Biochemist: The target is a DUF4219 domain-containing protein from Araneus ventricosus: MAESQARIEMLNKRNFEIWKLQMEAVLIKNDRFTYLSEVAPPPEPKEAYGSWKIEDSKTKADLILCIQPIELNLVKYCLTAKDMWETLESTYLSKGPARKTNLLKSLL

The starting design is a 66-residue minibinder: MTYEEFLDSDNGLYLILVSEAYSAEPLDEETKRFIYRAYLEEGNPYAAFLVWKARFEAREARRAAQ

In silico complex, binder last:
């Protein structure tokens, strides 16, 4: 089962765009892609929330396994896979070549 | 490397974070020290995770049988 030969390069400061595509494909294959964007359900009923939390935690584990340890401080306090994914996107897309917004205009 | 240095290191953070996510529970000190010793023996954080994962799964199997 844990065949480490399925190669995703671990996330580093230079490879976010390629890493994102590969990570999304892995999570689609594992049926966990929706946890990257899914809002946590209400805490009641407890059974539905508990089942969701287990899968969310497994999705967090899938992400962590593919992140270089030096980068993990960015996400160490994230409670959900969605929070981790959004943090990674906001950290690396704003530094990458995808410069779509004019945030500089809001800073003068 | 000491245990305290391990916990402050990038590889220590990696191992604690992934193991807490995998088990969906906080790790107690005994478990963290087990992971630390596995890391010293394996020299590779992923390999140390696999050692801990096997132990965790064996523990869960025994609990399910009782």

How does it sit?

Structural biologist: All the structures and binding effects here are computed, not measured. The binder's second helix supplies most of the interface. Its Asp10 meets target Pro69, Leu13 and Leu17 lie against target Leu72 and Lys76, Tyr14 and Val18 cover target Ile64 and Leu65, and Ala21 rests on target Lys60 and Ala61. From the fourth helix, Tyr46 and Phe49 also reach target Leu65.

Biochemist: Each round starts from the best design so far, the incumbent. How does changing binder valine 18 to glutamine alter recognition of the target?

Structural biologist: Predicted recognition worsens sharply. Val18 sits against target Ala61, Ile64 and Leu65, whereas the variant cannot be placed reliably. A longer, polar side chain probably suits that nonpolar patch poorly.

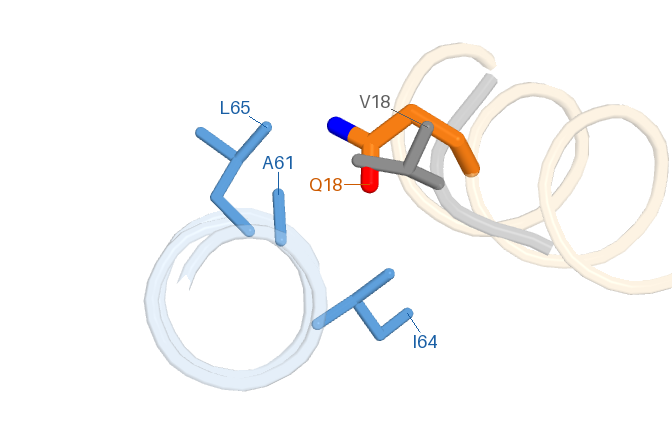
Valine 18 to glutamine beside target Ala61, Ile64 and Leu65, with the old side chain gray, the new one orange and target residues blue. Dashes in these pictures mark polar contacts in a single prediction; the description keeps to bonds found in a majority of the models.

Biochemist: How would binding shift if the binder took on tyrosine 46 to leucine?

Structural biologist: It is predicted to weaken. Tyr46 leans on target Leu65, and with leucine the binding arrangement becomes uncertain. Hydrophobicity alone may not replace the ring's reach and flat surface.

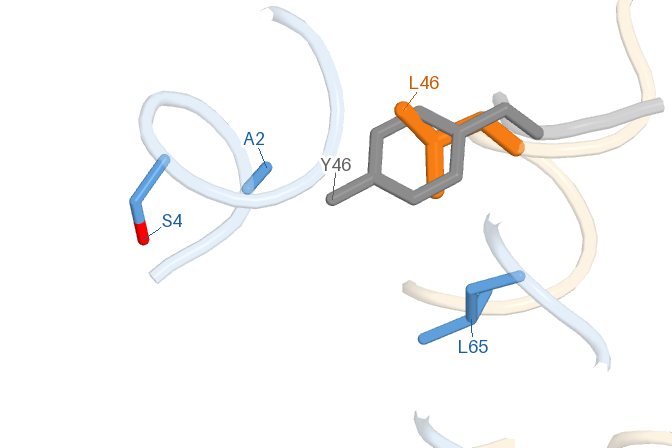
Tyrosine 46 to leucine, with target Ala2, Ser4 and Leu65.

Biochemist: Could lysine 32 to isoleucine give the binder a tighter hold?

Structural biologist: Yes, a tighter hold is predicted, and Ile32 joins the incumbent. Neither residue at this third-helix position touches the target consistently, so the contacts don't explain the gain.

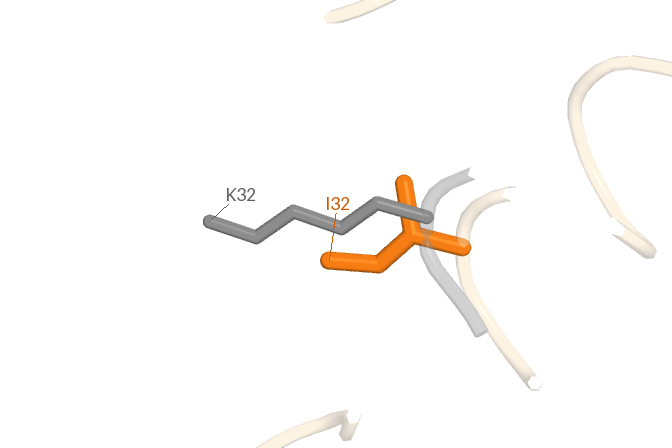
Lysine 32 to isoleucine, with no target residue close enough to draw.

Biochemist: How do aspartate 10 to proline and alanine 24 to valine together alter recognition?

Structural biologist: Modelled recognition improves, and both carry forward. In the incumbent, Asp10 touches target Pro69 and Ile70; proline keeps only Pro69. In the binder's loop, Ala24 meets target Ile54, while valine also reaches target Lys53 and Ser57. Broader packing or a more rigid start to the second helix might help, but neither change can be credited alone.

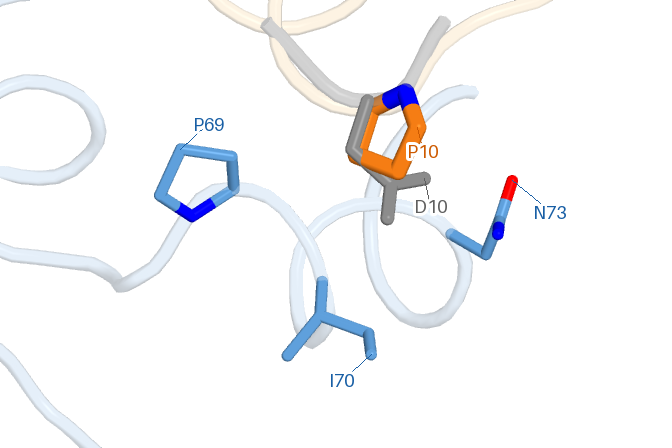
Aspartate 10 to proline, with target Pro69, Ile70 and Asn73.

Biochemist: How would binding shift with valine 24 to methionine?

Structural biologist: It is expected to weaken greatly. Valine's fit against target Lys53, Ile54 and Ser57 gives way to an unsettled complex. Methionine may be too long and flexible there.

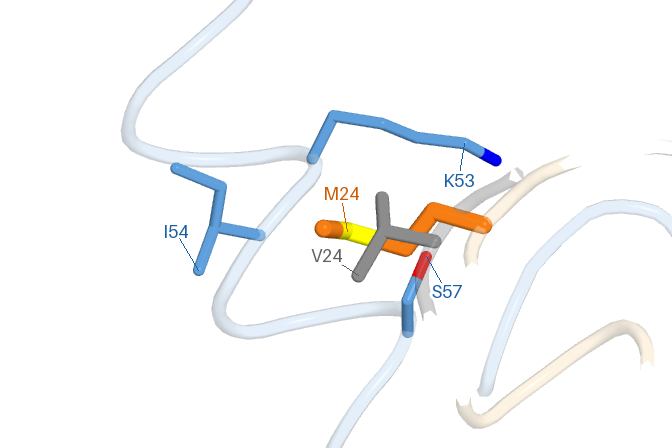
Valine 24 to methionine, with target Lys53, Ile54 and Ser57.

Biochemist: Could valine 18 to leucine tighten the hold?

Structural biologist: No, the computed hold is far looser. Leucine still touches target Ala61, Ile64 and Leu65, but binder Tyr14 and Phe49 both lose target Leu65. The extra bulk seems to prop its neighbours away from the surface.

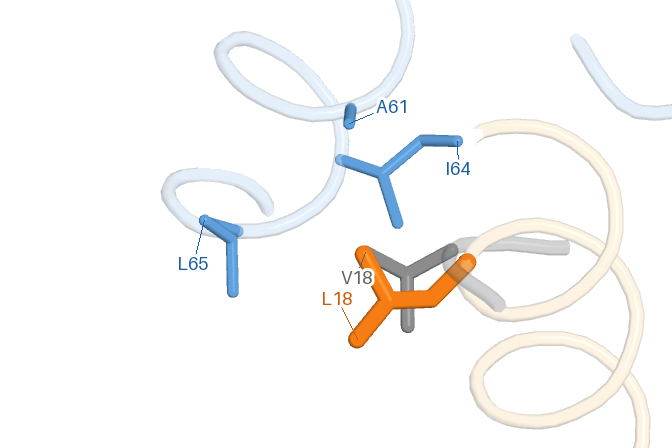
Valine 18 to leucine, with target Ala61, Ile64 and Leu65.

Biochemist: What does asparagine 11 to alanine do to recognition?

Structural biologist: It worsens in the prediction. Both residues, on the second helix, only graze target Pro69, so the contacts offer no clear reason.

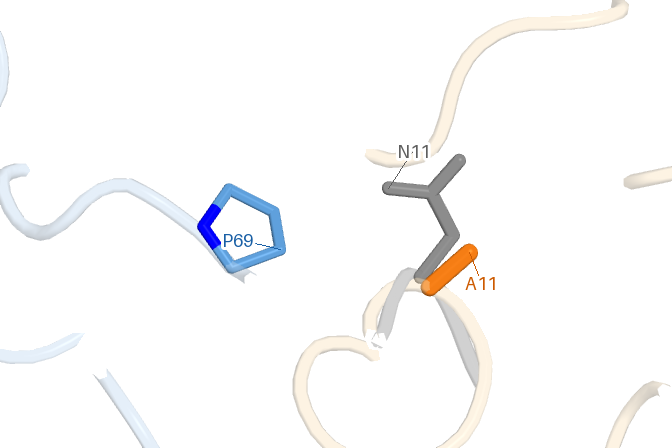
Asparagine 11 to alanine, with target Pro69.

Biochemist: How would binding respond to leucine 13 to lysine plus leucine 17 to isoleucine?

Structural biologist: It is predicted to weaken greatly. Both leucines lie against target Leu72 and Lys76, with Leu13 also meeting target Asn73, and the variant has no dependable placement. A positive charge near Lys76 could be unfavourable, as could isoleucine's branching close to the helix backbone; this round cannot separate them.

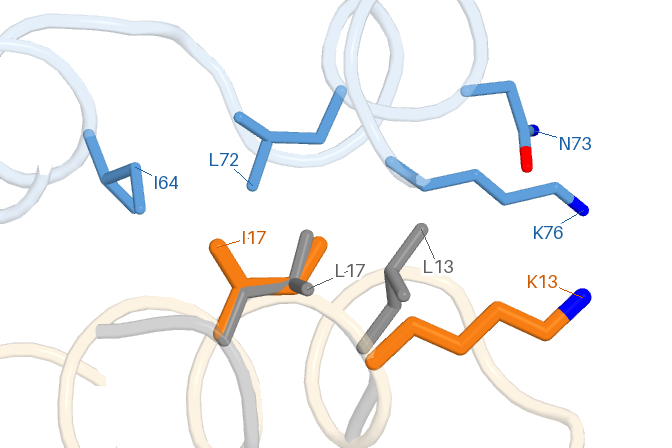
Leucine 13 to lysine and leucine 17 to isoleucine, overlaid on the earlier design's pose, with target Ile64, Leu72, Asn73 and Lys76.

Biochemist: Could alanine 21 to threonine give a firmer grip?

Structural biologist: No, the modelled grip is much looser. Ala21 nestles against target Lys60 and Ala61, and with threonine the binder's position is uncertain. There may be too little room for a branched side chain.

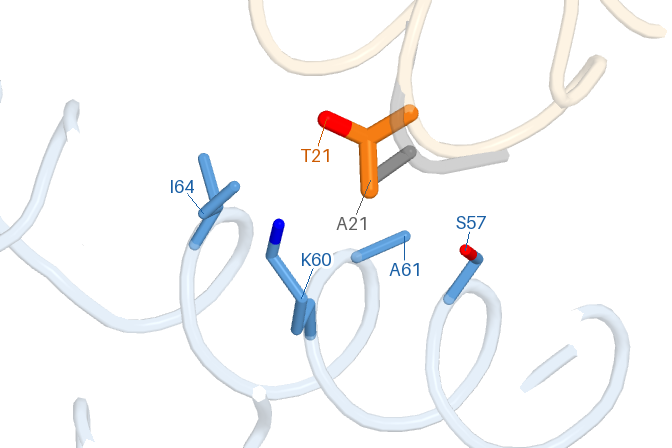
Alanine 21 to threonine, with target Ser57, Lys60, Ala61 and Ile64.

Biochemist: How does tyrosine 22 to proline alter recognition?

Structural biologist: Predicted recognition is far worse. Tyr22 only brushes target Lys58 and Ala61, yet no convincing complex emerges with proline. Lacking a backbone amide hydrogen, proline probably disrupts this part of the main binding helix.

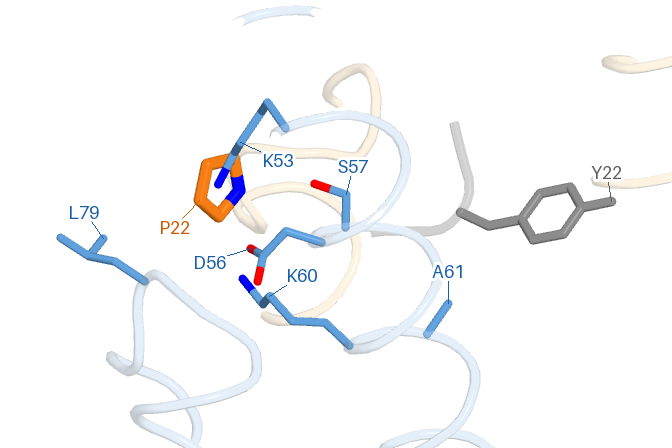
Tyrosine 22 to proline, overlaid on the earlier design's pose, with target residues including Ser57, Lys60 and Ala61.

Biochemist: How would binding shift on changing the binder's own lysine 53 to methionine?

Structural biologist: It is expected to weaken sharply. This fourth-helix lysine lightly touches target Glu3, while methionine makes no lasting contact. A lost charge attraction is plausible, though so faint a contact hardly explains the size of the drop.

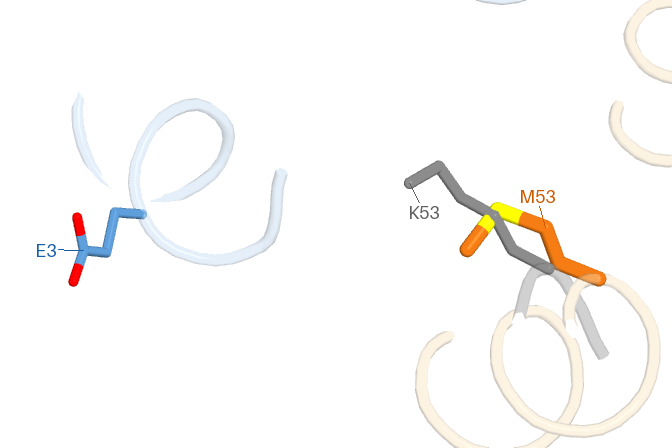
Binder lysine 53 to methionine, with target Glu3.

Biochemist: Could asparagine 11 to arginine tighten the hold?

Structural biologist: No, a far looser hold is predicted. Arginine skims target Pro69 just as asparagine does. As with alanine, the contacts leave the preference for asparagine unexplained.

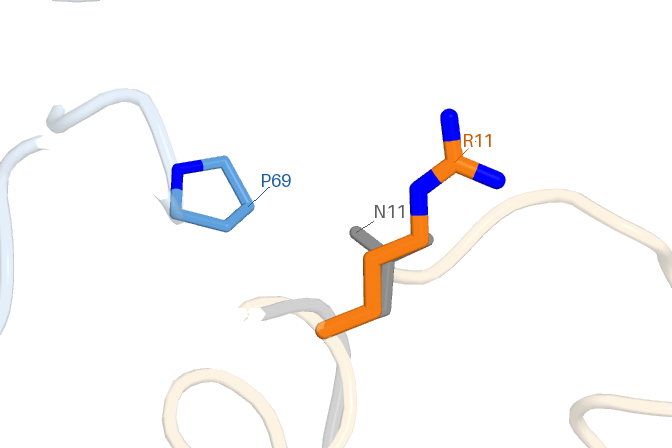
Asparagine 11 to arginine, with target Pro69.

Biochemist: How does proline 10 to valine affect recognition?

Structural biologist: Computed recognition worsens greatly. Binder Pro10 rests on target Pro69, while the valine variant cannot be positioned with confidence. Both are nonpolar, so proline's ring shape or backbone restraint may be what matters.

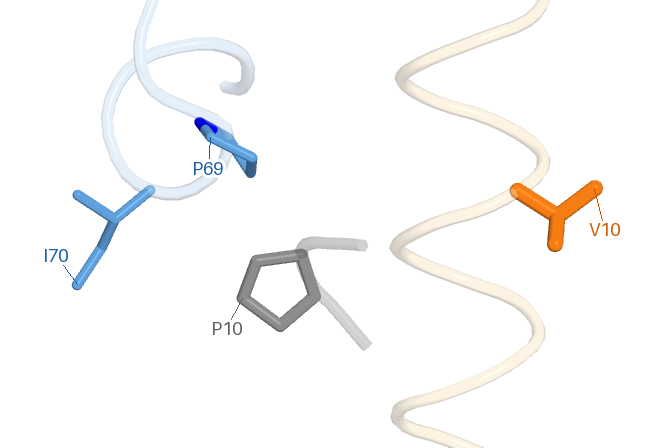
Proline 10 to valine, overlaid on the earlier design's pose, with target Pro69 and Ile70.

Biochemist: How would binding shift with valine 24 to aspartate and tyrosine 46 to aspartate?

Structural biologist: It is predicted to become much weaker. Val24 covers target Ile54 and its neighbours, Tyr46 meets target Leu65, and the variant finds no reliable fit. Burying a carboxylate at either site is probably costly, though their shares of the loss are unknown.

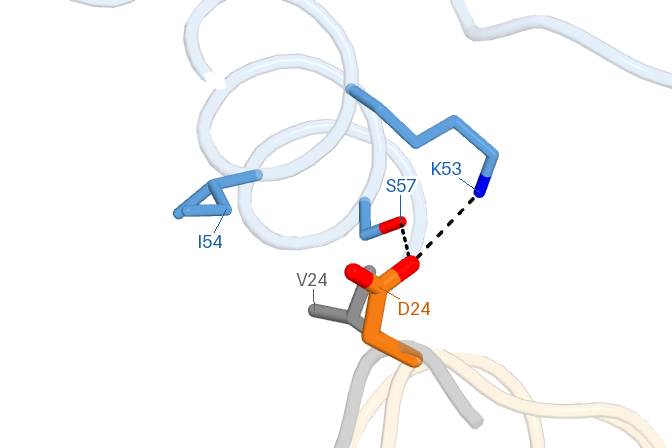
Valine 24 to aspartate, with target Lys53, Ile54 and Ser57.

Biochemist: Could leucine 13 to phenylalanine strengthen the hold?

Structural biologist: No, the expected hold is far looser. Leucine fits against target Leu72, Asn73 and Lys76, whereas phenylalanine leaves the arrangement in doubt. The site may not accommodate a broad, rigid ring.

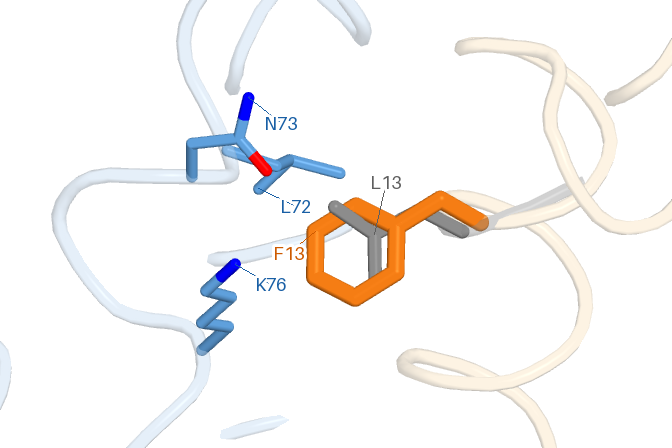
Leucine 13 to phenylalanine, with target Leu72, Asn73 and Lys76.

Biochemist: How does tyrosine 46 to asparagine alter recognition?

Structural biologist: Modelled recognition falls steeply. Asparagine gives up tyrosine's contact with target Leu65, and binder Val18 loses target Ala61. Together with the leucine result, this suggests that position 46 benefits from a large aromatic side chain.

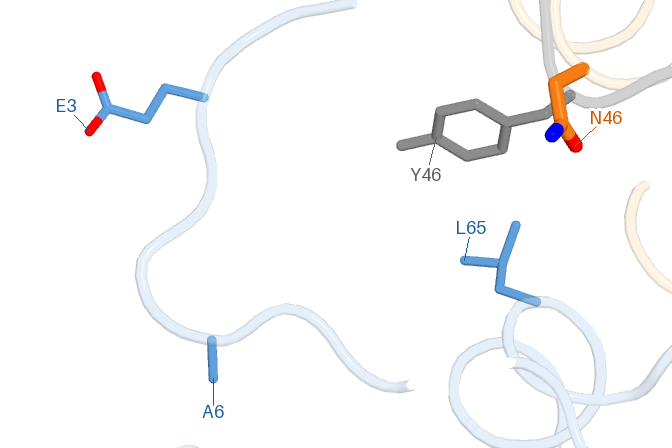
Tyrosine 46 to asparagine, with target Glu3, Ala6 and Leu65.

Biochemist: How would binding shift with valine 18 to alanine?

Structural biologist: It is predicted to strengthen, and Ala18 enters the incumbent. Alanine keeps target Leu65 but gives up Ala61 and Ile64. Meanwhile, binder Tyr14 trades target Ile64 for Met10 and hydrogen-bonds to the backbone of target Leu65, and the backbone of binder Ala21 gains a hydrogen bond to target Ser57. A smaller residue probably lets the helix settle closer, which also fits the losses with glutamine and leucine.

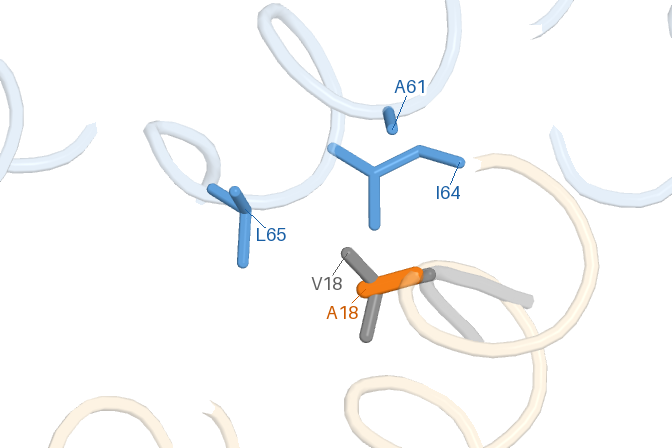
Valine 18 to alanine, with target Ala61, Ile64 and Leu65.

Biochemist: Could glutamate 20 to glutamine give a tighter hold?

Structural biologist: No, the predicted hold is looser. Glu20, on the second helix, grazes target Ser57, and glutamine has no consistent partner. The charge may matter, but the contacts say little.

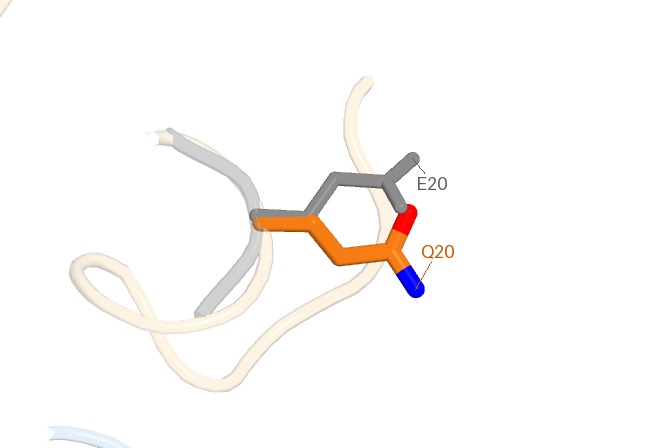
Glutamate 20 to glutamine, with no target residue close enough to draw.

Biochemist: How do alanine 18 to valine and leucine 50 to valine alter recognition?

Structural biologist: Computed recognition worsens greatly. Val18 regains target Ile64, while position 50 loses its faint touch on target Ala2. Binder Tyr14, Leu17 and Tyr46 pick up target Ile64, Leu72 and Met10 respectively, but Tyr14 loses Met10, and the hydrogen bonds that came with Ala18 disappear. That fits a preference for alanine at 18, although Val50 may contribute too.

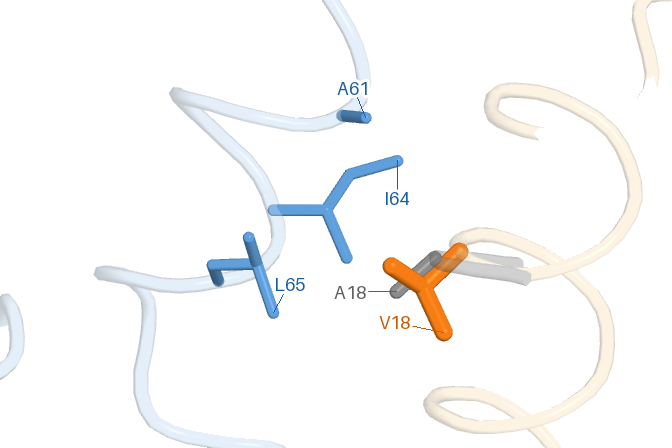
Alanine 18 to valine, with target Ala61, Ile64 and Leu65.

Biochemist: Which design comes out best overall?

Structural biologist: The one carrying Pro10, Ala18, Val24 and Ile32, predicted to bind far better than the start, with a confidently modelled interface: MTYEEFLDSPNGLYLILASEAYSVEPLDEETIRFIYRAYLEEGNPYAAFLVWKARFEAREARRAAQ

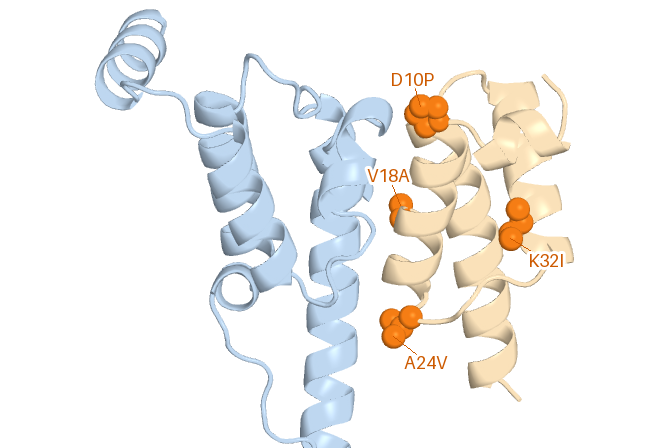
The whole final complex, with the target pale blue, the binder pale orange and side chains that differ from the start as orange spheres.

Biochemist: What does this target want from a binder?

Structural biologist: The predictions favor a closely fitting, largely nonpolar helix. Binder Pro10 meets target Pro69 and Ile70, Leu13 fits against target Leu72, Asn73 and Lys76, and Leu17 spans target Ile64 and Lys76. The aromatic Tyr14, Tyr46 and Phe49 surround target Leu65, with Tyr14 hydrogen-bonding to its backbone and Tyr46 to that of target Ala2. Positions 18 and 21 do best with small alanines, and a compact Val24 suits target Ile54 and Ser57.

They also favor keeping binder Asn11, Glu20, Ile32 and Lys53, despite little or no direct contact. They disfavor extra bulk at 13, 18, 21 or 24, losing the ring at 10 or 46, proline at 22 and, judging only from paired changes, new charges on the nonpolar face.